# Designing a minibinder for the charged face of HigB-2

The toxin HigB-2 presents an awkward surface to a binder. Lysines and arginines crowd one part of the site, acidic residues sit nearby, and glycine-rich loops offer little side chain to grip. Water already solvates these groups well, so a binder has to compensate for whatever water it displaces.

The target sequence is: MFTFIELEGFRKRRADLMEDDDFSAMQEALIVNPELGNVIQGTGGFRKLRWAREGTGKSGGVRVIYYNRSQVTGRLYLALIYAKNEADNITNDQKNQLKQVSERLK

The starting design, a 93-residue minibinder, is: MEFRLERVEIEKDSDTGYNAINLYLSNEERSHFVSLDIPKSYPNLEAAARRVAAAFRKARTEREIIETAERLAEGYGAVIQPYSRIKREALRR

Co-folded model of the target and the binder:
Amino acid sequence: MFTFIELEGFRKRRADLMEDDDFSAMQEALIVNPELGNVIQGTGGFRKLRWAREGTGKSGGVRVIYYNRSQVTGRLYLALIYAKNEADNITNDQKNQLKQVSERLK
Amino acid sequence: MEFRLERVEIEKDSDTGYNAINLYLSNEERSHFVSLDIPKSYPNLEAAARRVAAAFRKARTEREIIETAERLAEGYGAVIQPYSRIKREALRR
Repeated sequence: MFTFIELEGFRKRRADLMEDDDFSAMQEALIVNPELGNVIQGTGGFRKLRWAREGTGKSGGVRVIYYNRSQVTGRLYLALIYAKNEADNITNDQKNQLKQVSERLK
Repeated sequence: MEFRLERVEIEKDSDTGYNAINLYLSNEERSHFVSLDIPKSYPNLEAAARRVAAAFRKARTEREIIETAERLAEGYGAVIQPYSRIKREALRR
């Protein structure tokens, strides 16, 4: 059984940044491969996934930061979502916070 | 309906060991997003982006887009991000 857990950084921005159909498609892709994207150094294993938004060719879409424990607990944690035009990368403080979160989610 | 390459961008990524070449393709009904994550060890990312864009300008169908992405990923040792959604509504002109 595969469960998505939405953390506050994802939950509060998701509906503004992704339509429900886009979100469902992303979840389906993660069910097929829960290791999409690349691991972010210094976070204890969080990954960055690049995803396009409908009709947003100018803005470059969204980035989703997530932690995969599906093979251990059946859970995948959606931690952050942001628009590409808001930031290129997460901050060092965010990386440190994600690392602390990963210790709790193990 | 034939796809056209609408936009290519380089996304330099300090968070991972990769930089991305992002490609946006569309026709009147659908859009595709393709992202190739190129290892940072690969030289001359700008030239790679030009060659990748040239290849995608030749891709007309969804099948050709997928085949082009797979071929280029193998040649560059790149990782392909998930393919973009098919729009439910036609793109505006």

Every structure and every verdict on binding here comes from computation, with no experiment behind it. Each mutant is made from the working design, the best one so far, and compared with it. Mutations always refer to the binder.

## The first strand, its loop and the target's basic patch

Thr16Ser, in the loop after the binder's first strand, is predicted to be tolerated, and the working design stays as it is. Threonine rests against target Asn38, whereas serine, a methyl group smaller, finds no lasting partner. Target Lys48 also trades its salt bridge to binder Asp15 for one to Glu11. The threonine contact looks dispensable, or at least easily offset.

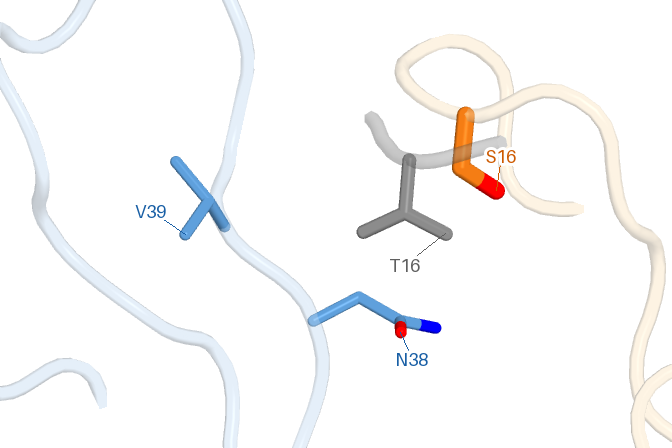
Thr16Ser near target Asn38 and Val39, with the old side chain in gray, the new one in orange and target residues in blue. Throughout, dashed lines are the polar contacts of just the one model drawn; the discussion ignores those that don't recur across predictions.

With Glu11Phe, on the first strand, the modelled interface deteriorates sharply. Glutamate forms salt bridges with target Arg50 and Arg63 and lies against Lys84. The mutant cannot be placed reliably, so its contacts are unknown, but a neutral ring could not reproduce that charge pairing.

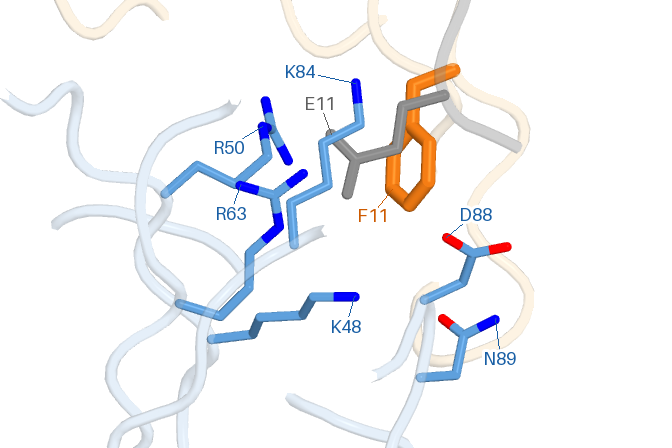
Glu11Phe among target Lys48, Arg50, Arg63 and Lys84.

Asp13Tyr in the loop and Tyr18Thr on the second strand together give a predicted loss. Asp13 normally pairs with target Lys48 and Arg50, while Tyr18 leans on target Asn38. No dependable binding arrangement emerges for the mutant. Removing the carboxylate is a plausible cause, though the mutations cannot be judged separately.

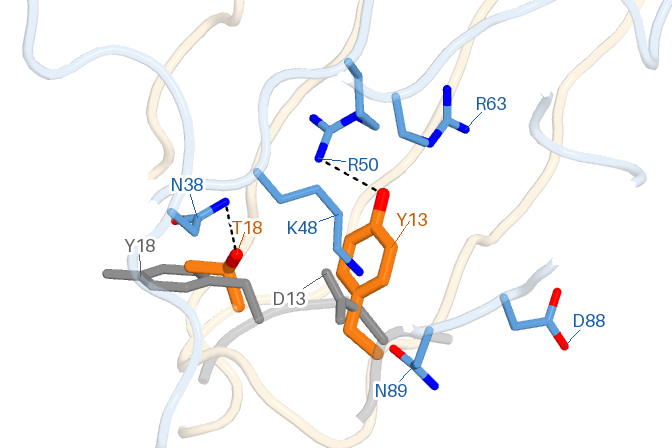
Asp13Tyr and Tyr18Thr with target Asn38, Lys48, Arg50 and Arg63.

Glu11Trp is computed to be unfavorable, and the binder's position is again uncertain. Tryptophan offers a broad surface and a hydrogen bond donor, but no negative charge for target Arg50 and Arg63. Aromatic rings can stack with arginine, yet both rings tried here do worse than glutamate, suggesting that charge matters more than bulk.

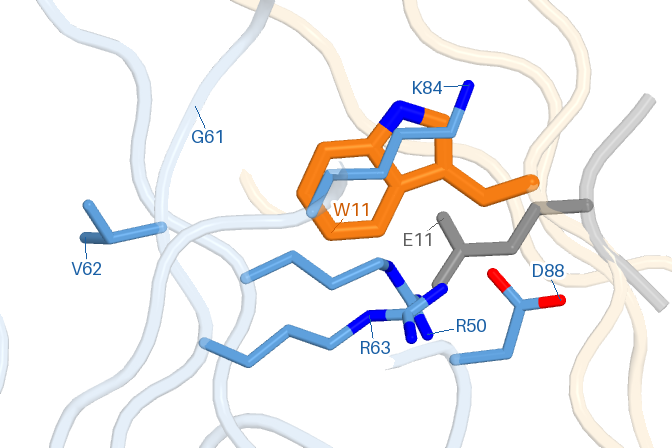
Glu11Trp beside target Arg50, Arg63 and Lys84.

On the third strand, Asp37Gln has a neutral predicted effect and is not kept. Glutamine preserves the hydrogen bond to target Asn38 while giving up the salt bridge to Arg50. That arginine still has binder Glu11 and Asp13 as partners, which may make this acid redundant.

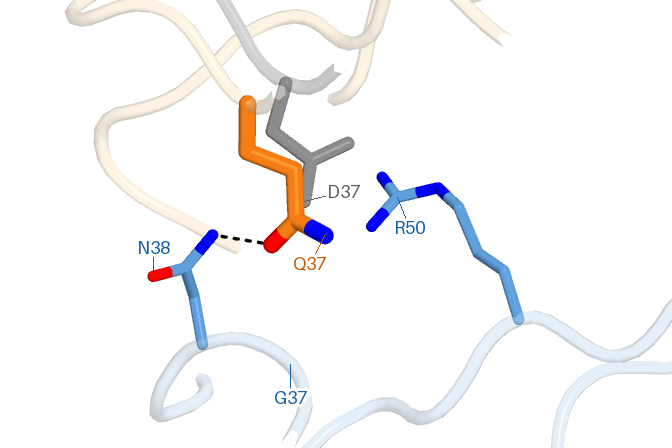
Asp37Gln next to target Gly37, Asn38 and Arg50.

## The loops and helix flanking the patch

Arg7Gln on the first strand, combined with Gln81Glu on the fourth, leaves the modelled interface about level, so neither is adopted. Arg7 only grazes target Ser59 and Gly60, whereas Gln7 meets target Lys58 and hydrogen bonds to its backbone. Binder residue 81 stays at the fringe of target Gly37, Asn38 and Arg50 in either form. Extra contacts do not automatically add up to a better design.

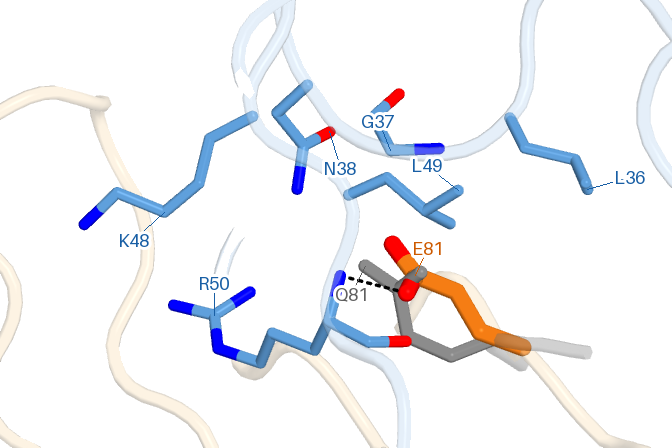
Gln81Glu near target Leu36, Gly37, Asn38 and Arg50.

Arg7Trp is predicted to be advantageous and becomes the working design. Where arginine hardly reaches the target, the indole settles against target Ala52, Gly57 and Lys58. Nearby, binder Glu9 picks up contact with target Lys58 and a salt bridge to Lys84. A flat ring probably suits this spot because a methyl group, exposed backbone and a lysine's carbon chain all provide surface to cover.

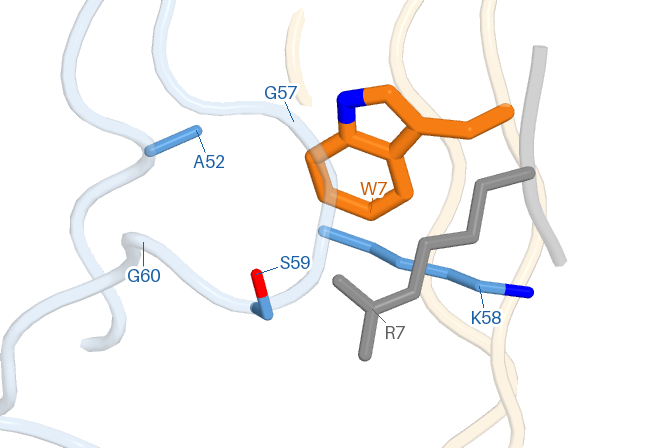
Arg7Trp with target Ala52 and the stretch from Gly57 to Gly60.

Pairing Asp15Asn in the loop with Arg85Pro on the fourth strand has a negative predicted effect. Asparagine keeps the backbone hydrogen bond to target Gln41 but lacks aspartate's salt bridges to Lys48 and Lys95. Proline gives up arginine's bridges to target Asp22 and Glu54, and binder Arg88 loses its links to target Glu19 and Asp21. Charge pairing suffers in separate regions, so either mutation could be responsible.

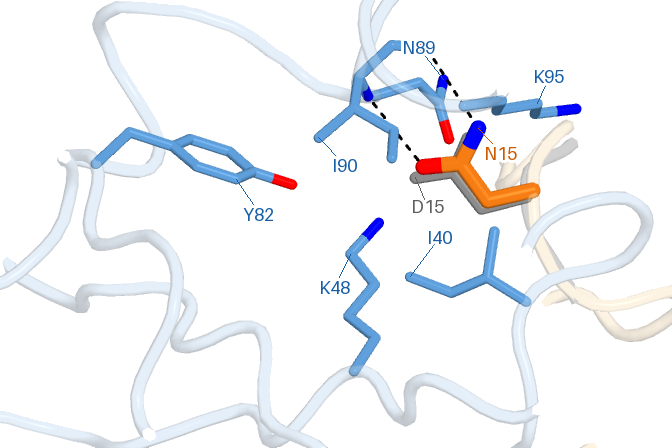
Asp15Asn among target Ile40, Lys48, Asn89 and Lys95.

## Around target Arg50

Ala20Gly on the second strand and Pro82Ala on the fourth bring a large predicted gain, and both join Trp7 in the working design. Their own contacts do not explain it: before and after, residue 20 merely brushes target Arg50, and residue 82 target Leu36. Elsewhere, binder Asn22 gains a hydrogen bond to target Arg50, and binder Asp15 closes against target Lys48. Glycine may make room for the arginine, or removing proline may relax the strand, but neither mutation is tested alone.

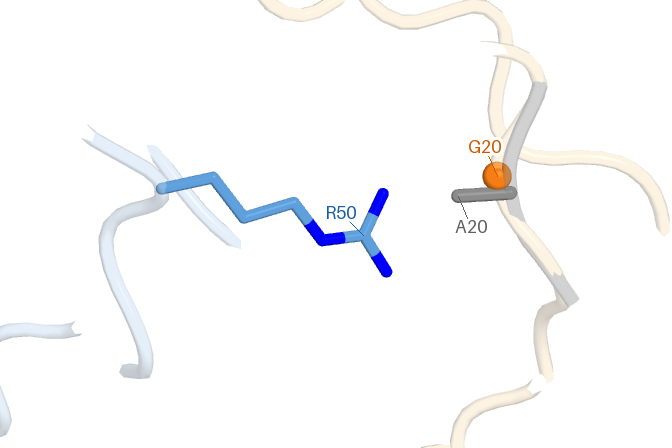
Ala20Gly opposite target Arg50.

The loop mutations Asp13Ile and Thr16Met are together computed to be unfavorable. Methionine extends the contact with target Asn38 to Ile40 and Lys48, but isoleucine forfeits the salt bridges to target Lys48 and Arg50. Binder Glu11 also loses its bridge to that arginine. The added nonpolar contact apparently fails to make up for the disrupted charge network.

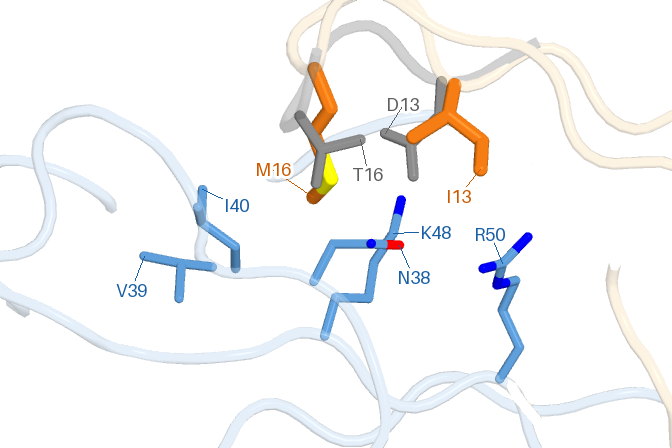
Thr16Met and Asp13Ile with target Asn38, Ile40, Lys48 and Arg50.

Gly20Gln produces a predicted loss. Glutamine touches target Arg50 and hydrogen bonds to it, which sounds useful. However, binder Asn22 loses its own bond to that arginine, and binder Glu9 its bridge to target Arg63. The longer side chain seems to displace a better arrangement made by its neighbors.

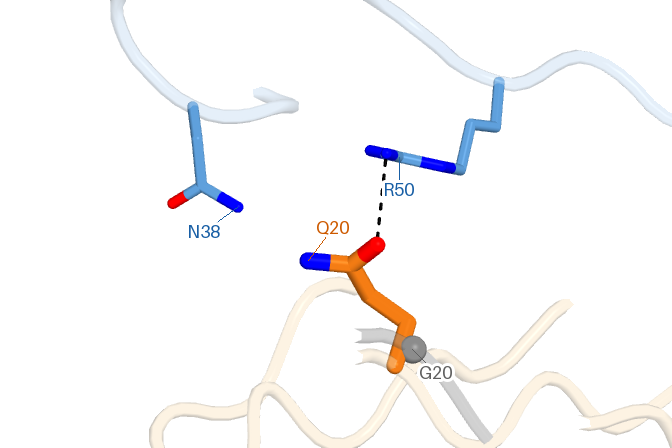
Gly20Gln beside target Asn38 and Arg50.

## The fourth strand and the target's acidic helix

Arg85Gln is predicted to be damaging. Arginine lies along target Asp22 and Ala25 and forms salt bridges with Asp22 and Glu54, while the shorter, neutral glutamine only skims the surface. The electrostatics are reversed here, with the target supplying the acids, and polarity alone appears insufficient.

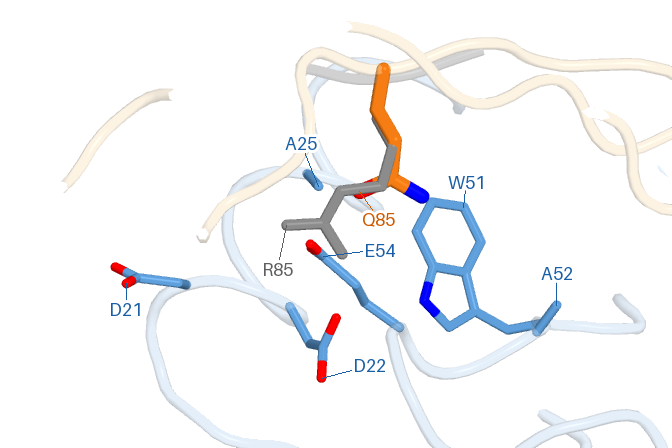
Arg85Gln near target Asp22, Ala25, Trp51 and Glu54.

When Gly20Trp is combined with Tyr83Val, the modelled interface deteriorates badly. Tyr83 covers target Ala29 and Trp51 and hydrogen bonds to the backbone of Ala52; valine retains only the Trp51 contact. The new tryptophan reaches target Asn38, Lys48 and Arg50, but binder Glu11 no longer nestles against that arginine. Crowding at position 20 and lost reach at 83 could both contribute.

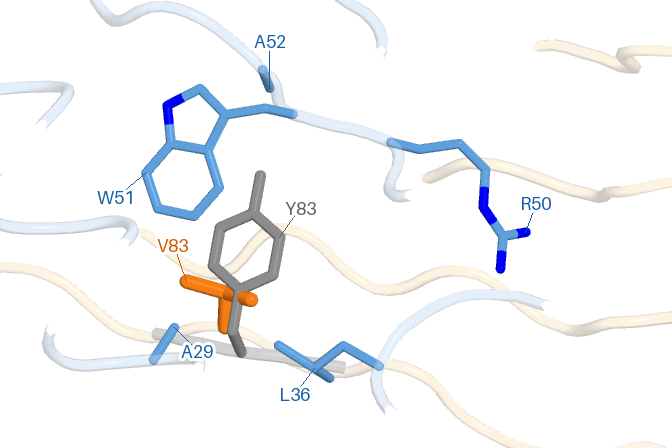
Tyr83Val with target Ala29, Trp51 and Ala52.

For Arg85Thr, the predicted effect is negative. Threonine generally suits a strand, and here it fits against target Ala25 and Trp51, but the salt bridges to Asp22 and Glu54 are gone. Together with the glutamine result, this points to a need for arginine's charge, its length or both.

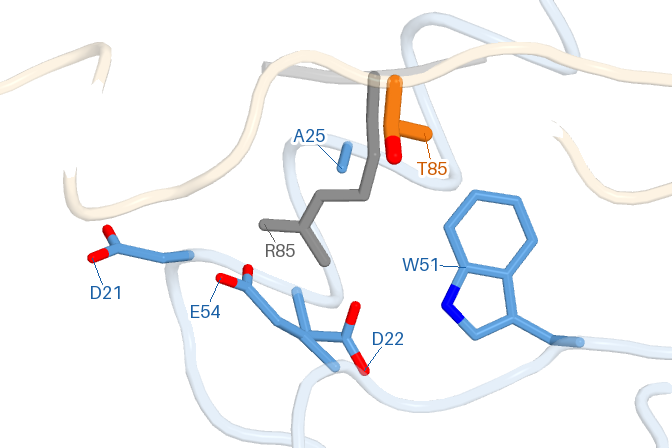
Arg85Thr near target Asp22, Ala25, Trp51 and Glu54.

## The binder's acidic loop and its aromatic side chains

Asp15Phe with Phe33Asp, the latter on the third strand, gives a large predicted loss. Phe15 keeps the backbone bond to target Gln41 and touches Ile40, Ile90 and Lys95, but cannot form salt bridges. Asp33 abandons the ring's contact with target Arg50 and bonds to the backbone of target Gly60 and Gly61. The whole binder shifts, making it hard to assign blame.

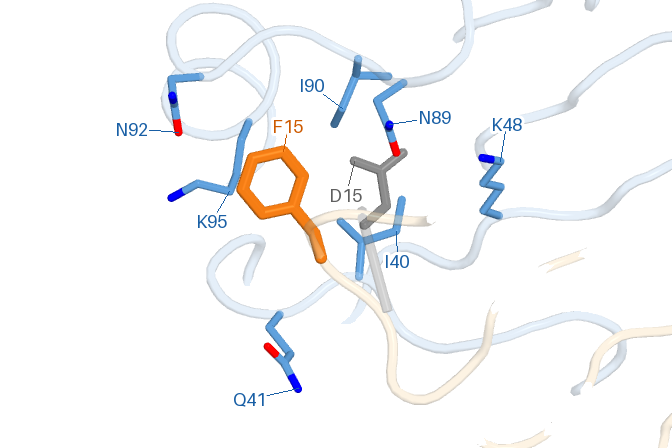
Asp15Phe among target Ile40, Gln41, Lys48, Ile90 and Lys95.

Asp15Asn and Tyr83Leu are jointly computed to be strongly unfavorable. Asparagine again drops the bridges to target Lys48 and Lys95. Leucine scarcely reaches target Trp51 and loses tyrosine's contacts with Ala29 and Ala52, and the binder moves on the target. Both substitutions look mild, yet each removes a specific feature: a charge in one case, a hydroxyl-bearing ring in the other.

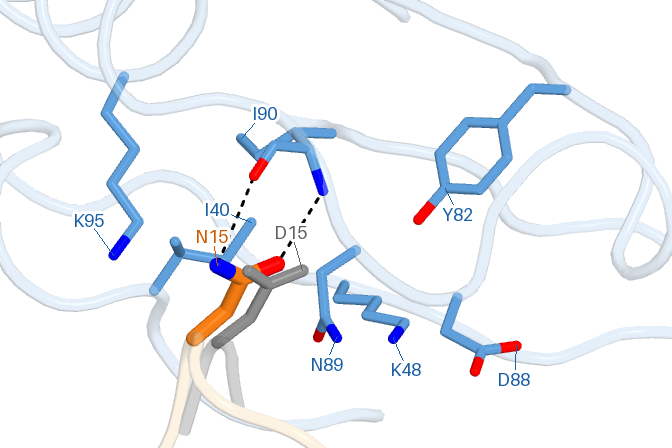
Asp15Asn with target Ile40, Lys48, Asn89, Ile90 and Lys95.

The modelled interface deteriorates with Phe33Leu. Leucine still touches target Arg50, as phenylalanine does, but binder Ser35 loses its hydrogen bond to that residue. A flat ring may hold the arginine in place better than a branched aliphatic group, perhaps through a cation–π interaction.

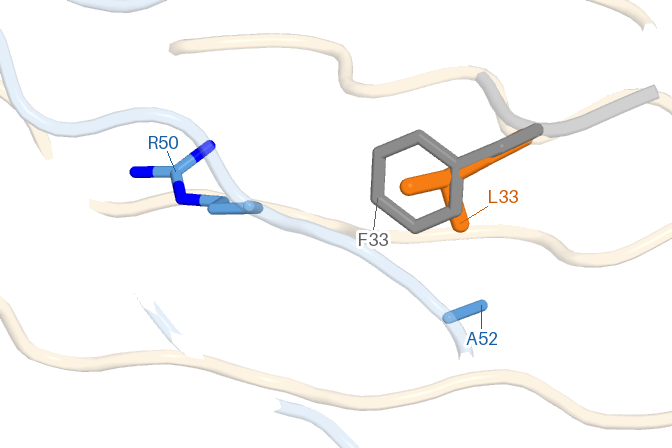
Phe33Leu beside target Arg50 and Ala52.

Trp7Arg together with the loop mutation Ser14Pro is predicted to be severely damaging. The restored arginine barely reaches target Gly60, surrendering the indole's contacts with Ala52, Gly57 and Lys58. Proline touches target Asn89 but lacks serine's hydrogen bond to it. The earlier Arg7Trp result suggests that the reversal accounts for some of the loss, while proline's share is unknown.

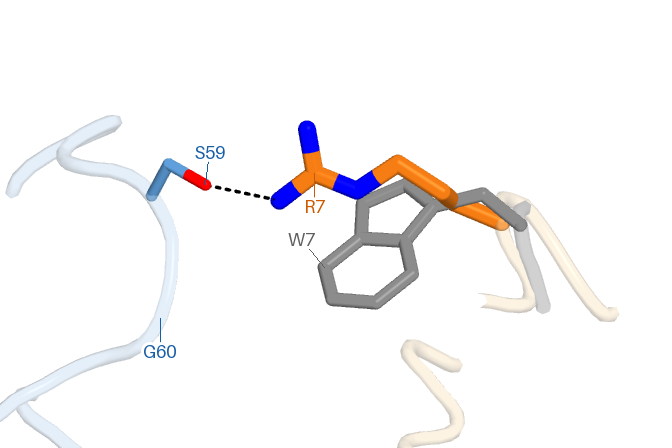
Trp7Arg near target Ser59 and Gly60, with the old binder superimposed on the new pose.

## What HigB-2 wants from a binder

The best design overall carries Arg7Trp, Ala20Gly and Pro82Ala. It shows a large predicted gain over the start, and its interface is modelled with confidence.

Its sequence is: MEFRLEWVEIEKDSDTGYNGINLYLSNEERSHFVSLDIPKSYPNLEAAARRVAAAFRKARTEREIIETAERLAEGYGAVIQAYSRIKREALRR

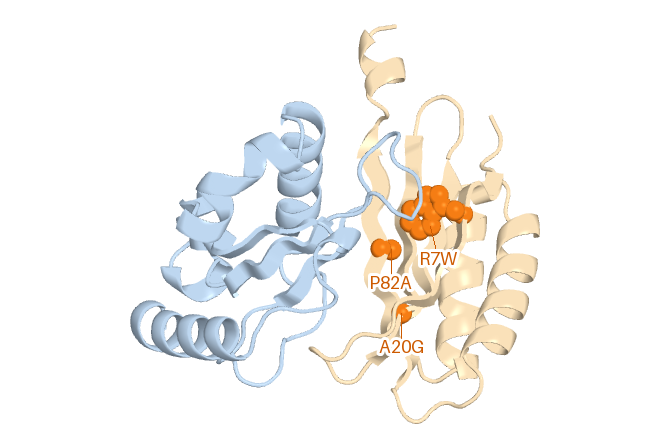
The final complex, with the target in pale blue, the binder in pale orange and the side chains that differ from the start as orange spheres.

The predictions favor charges matched to each region of the target. Binder Glu9, Glu11, Asp13 and Asp15 face the basic patch formed by target Lys48, Arg50, Arg63, Lys84 and Lys95. The evidence is most direct for Glu11, since Asp13 and Asp15 change only alongside other residues and Glu9 is never mutated. Opposite target Asp22 and Glu54, the preference is for a long, positive side chain at position 85, with binder Arg88 adding further salt bridges.

They also favor aromatic rings in particular places: Trp7 against the target loop around Gly57, Phe33 on target Arg50 and, judging from paired mutations, Tyr83 by target Trp51. Position 20 does best as glycine among the variants tried, accompanied by Ala82, possibly because this leaves space for binder Asn22 to engage target Arg50. Conservative changes at binder positions 16, 37 and 81 appear tolerated in the starting design.

The changes to avoid, by these predictions, are trading the key acids for hydrophobic bulk, neutralizing binder Arg85, replacing those rings and filling the space at position 20. On this surface, a new contact seems worth little when it disturbs the charge pairs and hydrogen bonds around it.